# Mutating a minibinder against a MarR family regulator

The target is a MarR family transcriptional regulator from Cytophagales.

Target sequence: MTEREFDIIDELYFVTSFRQLADALNLPLEELSAGLQALARQGYIKCFYPDPDTEVEYNPVNFNQQCAQYYYLATKKGLMIHNSR

Starting binder sequence: DSEEEVKEMIEKLSEEEKLEIIETMLSKASEFGMKALEAIKSGEDPVEVIESFMRQSSEIFELIIIILEN

The predicted pose of the binder on its target:
């Protein structure tokens, strides 16, 4: 897990929007999107759309187009990896 | 299987490390509970706020139980 990925998961103990993450981490949107894609691909986060209660599956084909509209939450696996450092 | 991976990670932990992880998770849940209380004080619907808090906290408390069981 990279330092960027660690910092992103630290904000995802509870459901958090893309905009809230960008503001909290003060990351360029491209870097946040790339970090979220890496975490989703590894099964470390869940995605939600159009609201924080409706889970959607990660889809690598459309993720870059949709990610800014999503809400995110760390999975159990993601939290364990995060807490192992 | 991701559940099996979680159990394998837990199996490698000392009892002290397990308690440290649980403490961190409870601290994060407490912080979120304080934010939920602030939302209620600011005029948000108390029932909706508490229901949202419970739904969002479920992964954390499920993980705590798994750590304690293994």
């Amino acid at each position: 897990m990279t330092e960027r990925e660690f910092d992103i998961i630290d904000e995802l103990y509870f459901v958090t929007s893309f905009r809230q993450l960008a503001d909290a981490l003060n990351l360029p949107l491209e870097e946040l999107s790339a970090g979220l894609q890496a975490l989703a691909r590894q099964g470390y986060i869940k995605c939600f759309y159009p609201d924080p209660d409706t889970e959607v599956e990660y889809n690598p084909v459309n993720f870059n187009q949709q990610c800014a509209q999503y809400y995110y939450l760390a999975t159990k696996k993601g939290l364990m990896i995060h807490n192992s450092r | 299987d991701s559940e099996e991976e979680v159990k394998e990670m837990i199996e490698k932990l000392s009892e002290e490390e397990k308690l440290e992880i649980i403490e961190t998770m409870l601290s994060k849940a407490s912080e979120f509970g304080m934010k939920a209380l602030e939302a209620i004080k600011s005029g948000e619907d108390p029932v909706e706020v508490i229901e949202s808090f419970m739904r969002q906290s479920s992964e954390i408390f499920e993980l705590i139980i798994i750590i304690l069981e293994n």

Every structure and effect on binding here is computed rather than measured, reflecting how a prediction model judges the interface.

## Arginine in place of Glu20

Does reversing a charge on the binder's second helix matter? The candidate performs about the same in silico. Neither side chain keeps a steady hold on the target, and the starting design remains the running best.

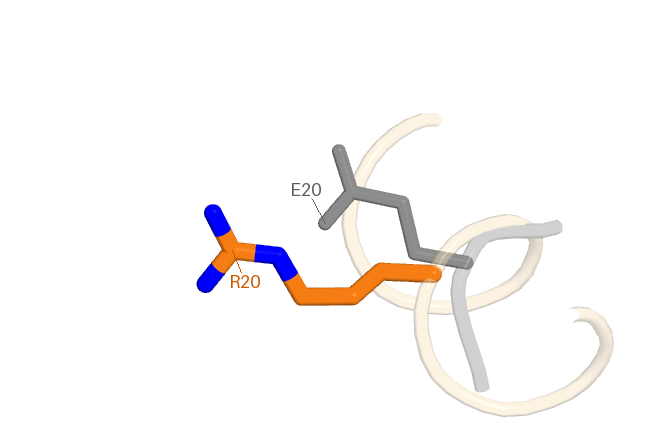
Arginine (orange) in place of Glu20 (gray), with no target residue (blue in close-ups) near enough to draw. Only one of the repeated predictions is pictured each time, with dashes for its possible hydrogen bonds; the description keeps to bonds found in a majority of the models.

## Leucine in place of Met25

What about a branched hydrophobic side chain on that helix? It is predicted to stabilize the complex. Methionine only grazes the target's Leu79 and Asn83, whereas leucine rests against target Tyr13. That packing may outweigh a lost salt bridge between binder Lys28 and target Asp10. Leu25 joins the running best.

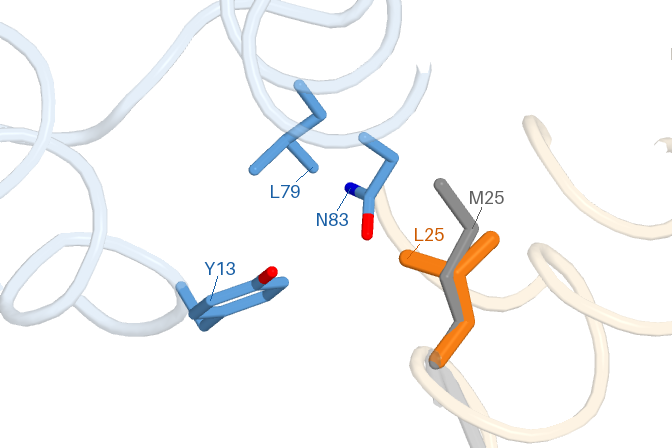
Leucine in place of Met25, with target Tyr13, Leu79 and Asn83.

## Arginine in place of Glu20, alongside Leu25

Does the charge reversal act differently with Leu25 present? The prediction is again essentially unchanged. Position 20 still forms no lasting contact, and glutamate stays.

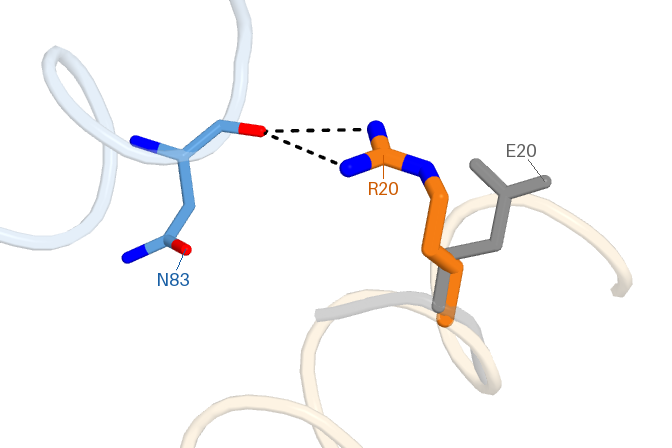
Arginine in place of Glu20, with target Asn83.

## Asparagine in place of Arg55, tryptophan in place of Gln56

How do these neighboring mutations on the third helix fare? Together they underperform the running best in silico. Tryptophan reaches the target's Phe14, Val15 and Pro52 but gives up glutamine's hydrogen bond to the Val15 backbone, while asparagine loses the salt bridge to target Asp53. The extra packing apparently cannot replace those polar links.

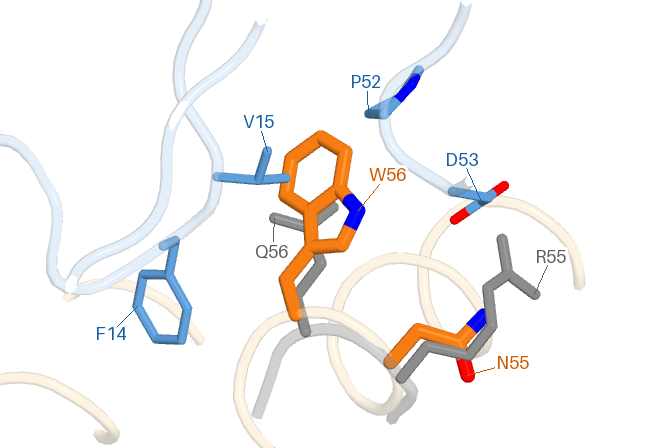
Asparagine in place of Arg55 and tryptophan in place of Gln56, with target Phe14, Val15, Pro52 and Asp53.

## Tryptophan in place of Glu59

Can a large aromatic replace an acid on the third helix? The mutation is predicted to destabilize the complex. Tryptophan spreads across target residues Leu73 through Lys76, plus Leu79, but glutamate's salt bridges to target Lys46 and Lys76 disappear. Between two lysines, charge seems to matter more than coverage.

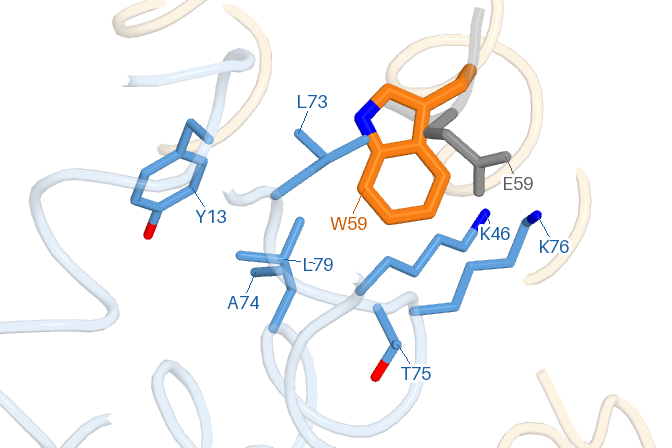
Tryptophan in place of Glu59, with target residues including Lys46, Lys76 and Leu79.

## Tyrosine in place of Phe53

What does one added hydroxyl on the third helix do? This candidate outperforms in silico and becomes the running best. Phenylalanine has no consistent partner, but tyrosine lies against target Phe14, as binder Gln56 and Ser57 now do too. Binder Glu59 also gains a hydrogen bond to the backbone of target Lys76. The more polar ring may help seat the whole helix.

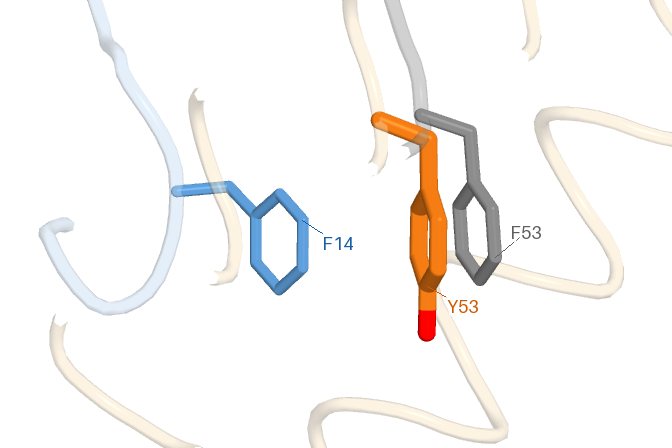
Tyrosine in place of Phe53, with target Phe14.

## Serine in place of Thr24, isoleucine in place of Leu63

What follows from conservative mutations on the second and third helices? They are predicted to destabilize the complex greatly. Serine gains a hydrogen bond to target Asn83, but isoleucine loses leucine's contact with target Met80, and binder Leu25 leaves target Tyr13. Isoleucine's branch near the backbone may fit poorly, though this pair alone cannot assign blame.

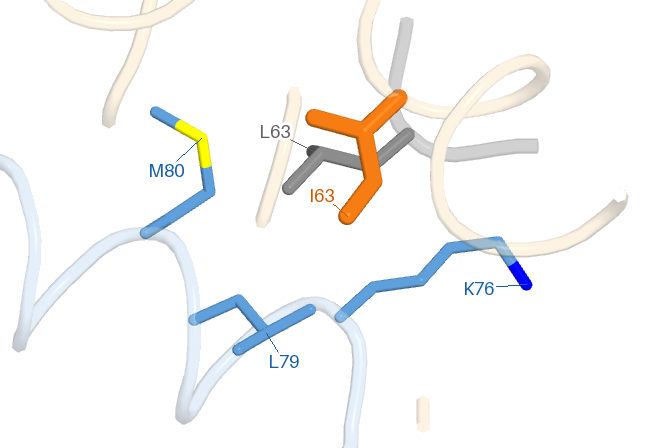
Isoleucine in place of Leu63, with target Lys76, Leu79 and Met80.

## Phenylalanine in place of Ile60

Does a ring suit this third-helix position? It underperforms by a wide margin in silico. Both side chains meet target Tyr13 and Phe14, but binder Tyr53 now loses Phe14, and binder Glu59 loses its hydrogen bond to the target backbone. The added bulk probably crowds a snug patch.

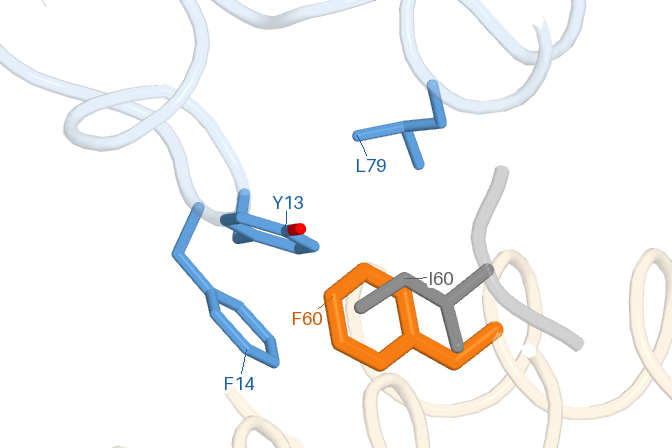
Phenylalanine in place of Ile60, with target Tyr13, Phe14 and Leu79.

## Methionine in place of Tyr53

Can a flexible chain stand in for the tyrosine? It is predicted to destabilize the complex. Methionine does not hold target Phe14, and binder Gln56 and Ser57 let go of it too, suggesting that tyrosine organizes this cluster.

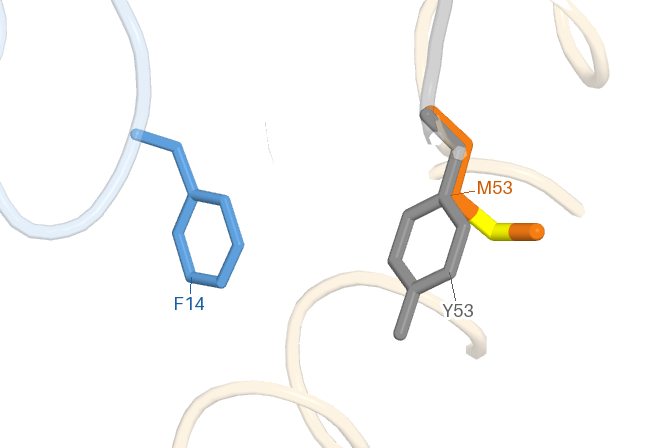
Methionine in place of Tyr53, with target Phe14.

## Aspartate in place of Glu5, isoleucine in place of Glu59

What if one acid shortens and another turns hydrophobic? The candidate underperforms in silico. On the first helix, Asp5 keeps the salt bridge to target Lys77. Ile59 touches target Thr75 and Lys76 but forfeits glutamate's salt bridges and hydrogen bond, making it the likelier cause.

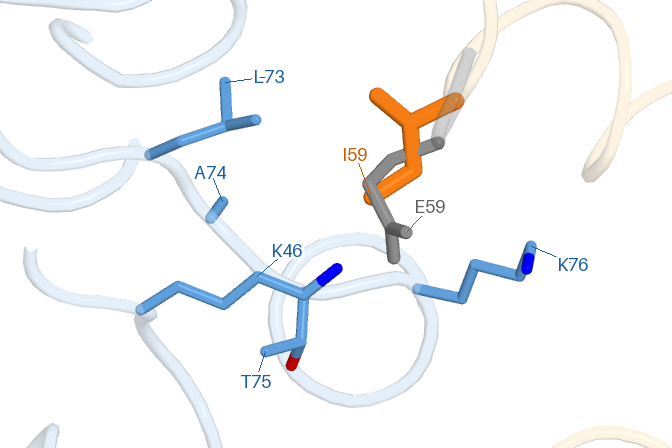
Isoleucine in place of Glu59, with target residues including Lys46, Thr75 and Lys76.

## Phenylalanine in place of Tyr53, aspartate in place of Glu62

How does trimming two third-helix side chains play out? It is predicted to destabilize the complex. Phenylalanine disengages from target Phe14, and aspartate appears too short to keep glutamate's salt bridge to target Lys76. Either loss could contribute.

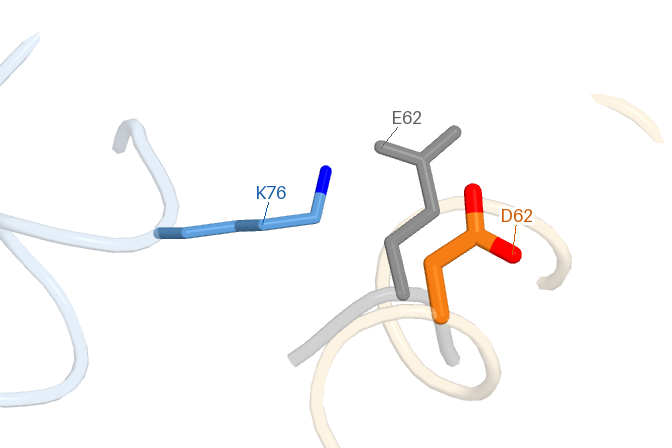
Aspartate in place of Glu62, with target Lys76.

## Phenylalanine in place of Tyr53, leucine in place of Gln56

Does a less polar third helix help? This pair underperforms heavily in silico. Both positions lose target Phe14. Leucine still touches target Val15, but its side chain cannot hydrogen bond to that backbone, which plausibly compounds the loss of tyrosine.

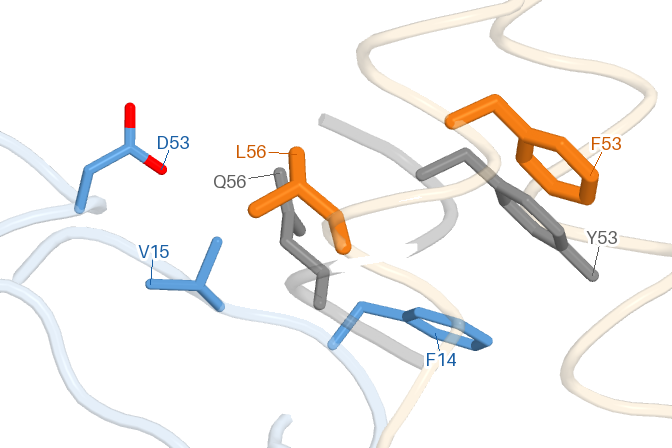
Phenylalanine in place of Tyr53 and leucine in place of Gln56, with target Phe14, Val15 and Asp53.

## Isoleucine in place of Tyr53

Would a compact, branched side chain serve here? Isoleucine is predicted to destabilize the complex. Binder positions 53, 56 and 57 all lose target Phe14, as with methionine, so hydrophobicity alone seems insufficient.

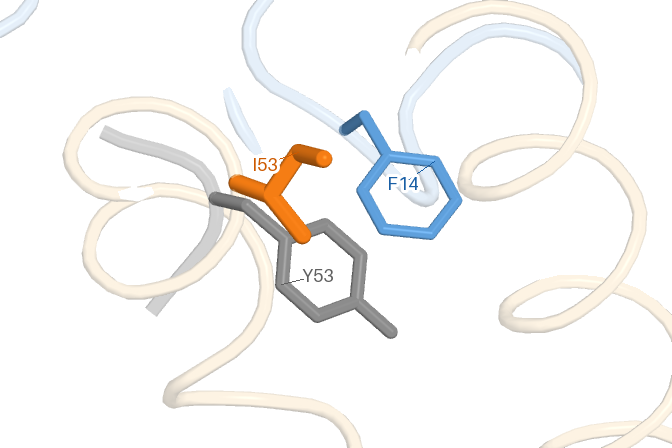
Isoleucine in place of Tyr53, with target Phe14.

## Aspartate in place of Glu3, valine in place of Ile10

What happens when two first-helix side chains shrink? The candidate outperforms in silico, and both mutations enter the running best. Asp3 forms a salt bridge to target Lys76 that glutamate lacks. Val10 only skims target Met80, which gains packing from binder Val6 and loses it from binder Ile67. The new charge pair is a plausible explanation, but neither mutation is tested alone.

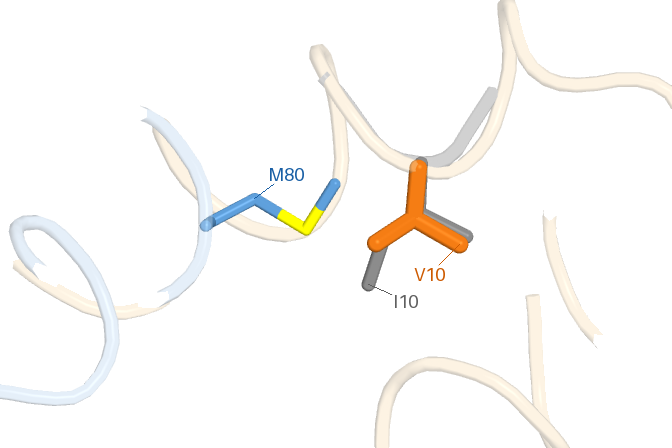
Valine in place of Ile10, with target Met80.

## Serine in place of Thr24

How does this serine do by itself? It roughly ties the running best in silico and is not kept. Threonine brushes target Tyr13 and Asn83, while serine hydrogen bonds to Asn83 without evident benefit. Although the background differs, this points to Ile63 as the trouble in the earlier pairing.

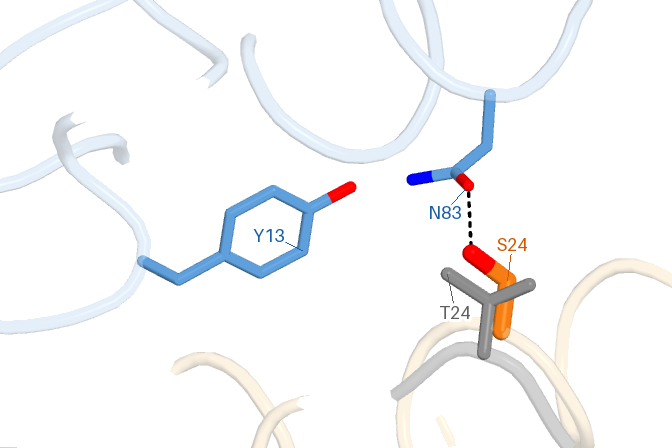
Serine in place of Thr24, with target Tyr13 and Asn83.

## Tyrosine in place of Ala29, lysine in place of Glu62

What about a second-helix ring plus a third-helix charge reversal? The pair is predicted to destabilize the complex severely. Tyrosine, like alanine, hardly reaches target Phe14. Lysine removes the salt bridge to target Lys76 and probably repels that residue.

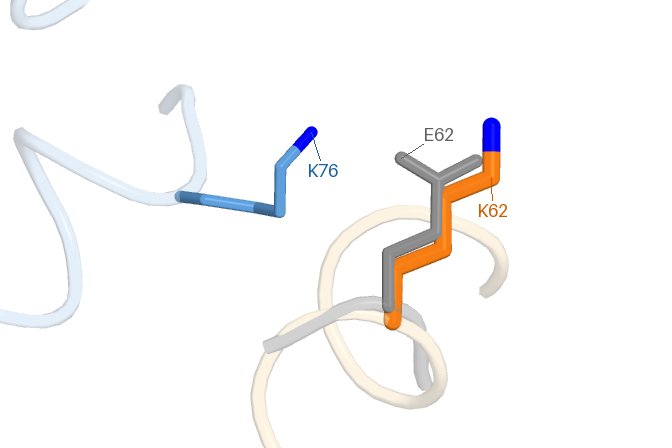
Lysine in place of Glu62, with target Lys76.

## Leucine in place of Lys28, methionine in place of Tyr53

Do these two nonpolar replacements work together? They underperform in silico. On the second helix, leucine keeps lysine's contact with target Tyr13 and adds Phe14. Methionine again loses the third-helix cluster around Phe14, and leucine apparently cannot compensate.

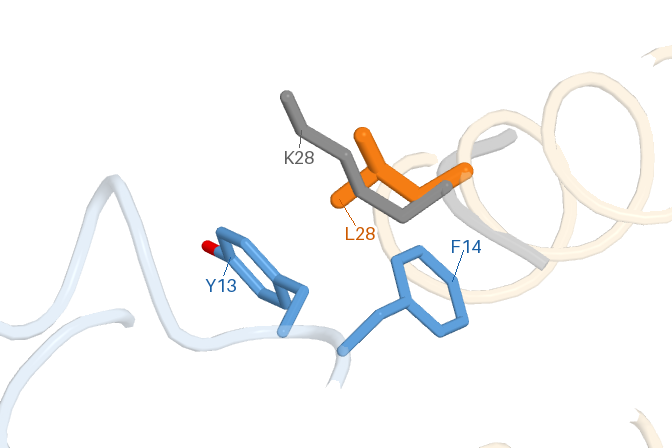
Leucine in place of Lys28, with target Tyr13 and Phe14.

## Isoleucine in place of Lys28, tyrosine in place of Ala29

How does remodeling adjacent second-helix positions turn out? It is predicted to destabilize the complex. Isoleucine retains the contact with target Tyr13, and tyrosine finds no steady partner. The contacts do not clearly explain this result.

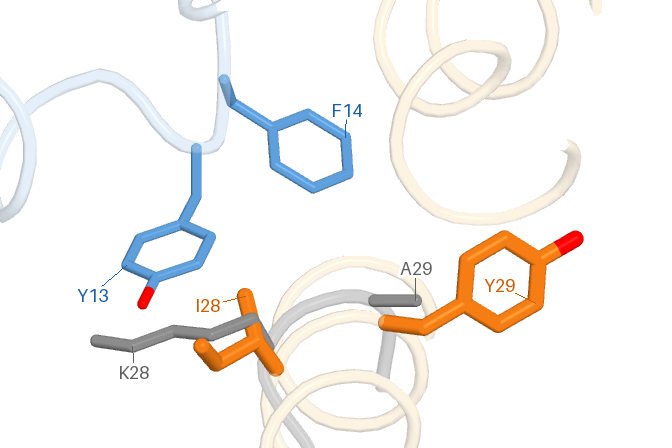
Isoleucine in place of Lys28 and tyrosine in place of Ala29, with target Tyr13 and Phe14.

## Phenylalanine in place of Leu63

Is a larger hydrophobic side chain useful here? The candidate underperforms in silico. Like leucine, phenylalanine meets target Lys76, Leu79 and Met80, but binder Tyr53 and Ser57 slip off target Phe14. The ring may nudge the third helix out of position.

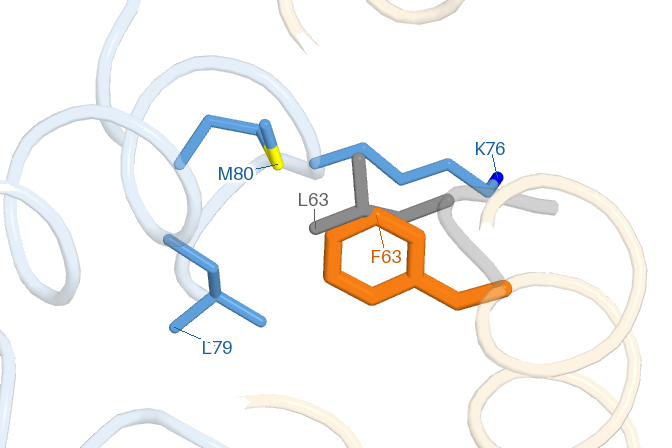
Phenylalanine in place of Leu63, with target Lys76, Leu79 and Met80.

## The overall best and what this target wants

The best design carries Asp3, Val10, Leu25 and Tyr53. It far outperforms the start in silico, with a confidently predicted interface.

Final binder sequence: DSDEEVKEMVEKLSEEEKLEIIETLLSKASEFGMKALEAIKSGEDPVEVIESYMRQSSEIFELIIIILEN

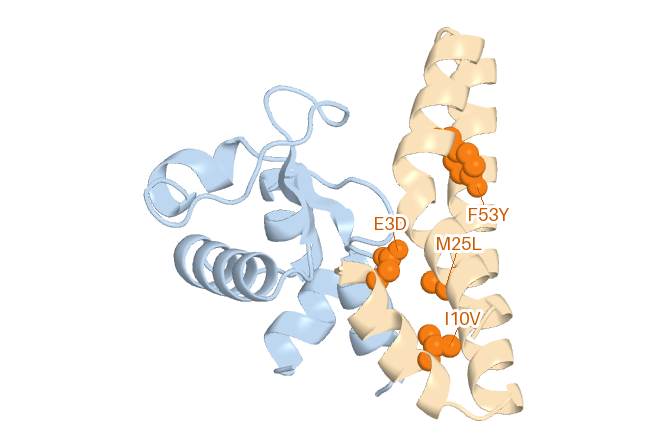
The final complex, with the target pale blue, the binder pale orange and side chains that differ from the start as orange spheres.

Around the target's Tyr13 and Phe14, the predictions favor closely fitted packing from binder Leu25, Tyr53 and Ile60, supported by Lys28 and Phe32. Against target Leu79 and Met80, they favor leucine at binder position 63, with binder Val6 and Met9 also covering Met80.

They also favor acids facing the target's lysines: binder Asp3, Glu59 and Glu62 surround Lys76, Glu59 also reaches Lys46, and Glu5 pairs with Lys77. Binder Arg55 and Gln56 appear worth keeping for their polar links to target Asp53 and the Val15 backbone, though neither is mutated alone.

On the binder, the predictions discourage phenylalanine at 60 or 63, purely hydrophobic replacements for Tyr53 or Glu59, and probably isoleucine at 63 or a shortened or reversed charge at 62. Matching shape and charge appears to count for more than adding bulk.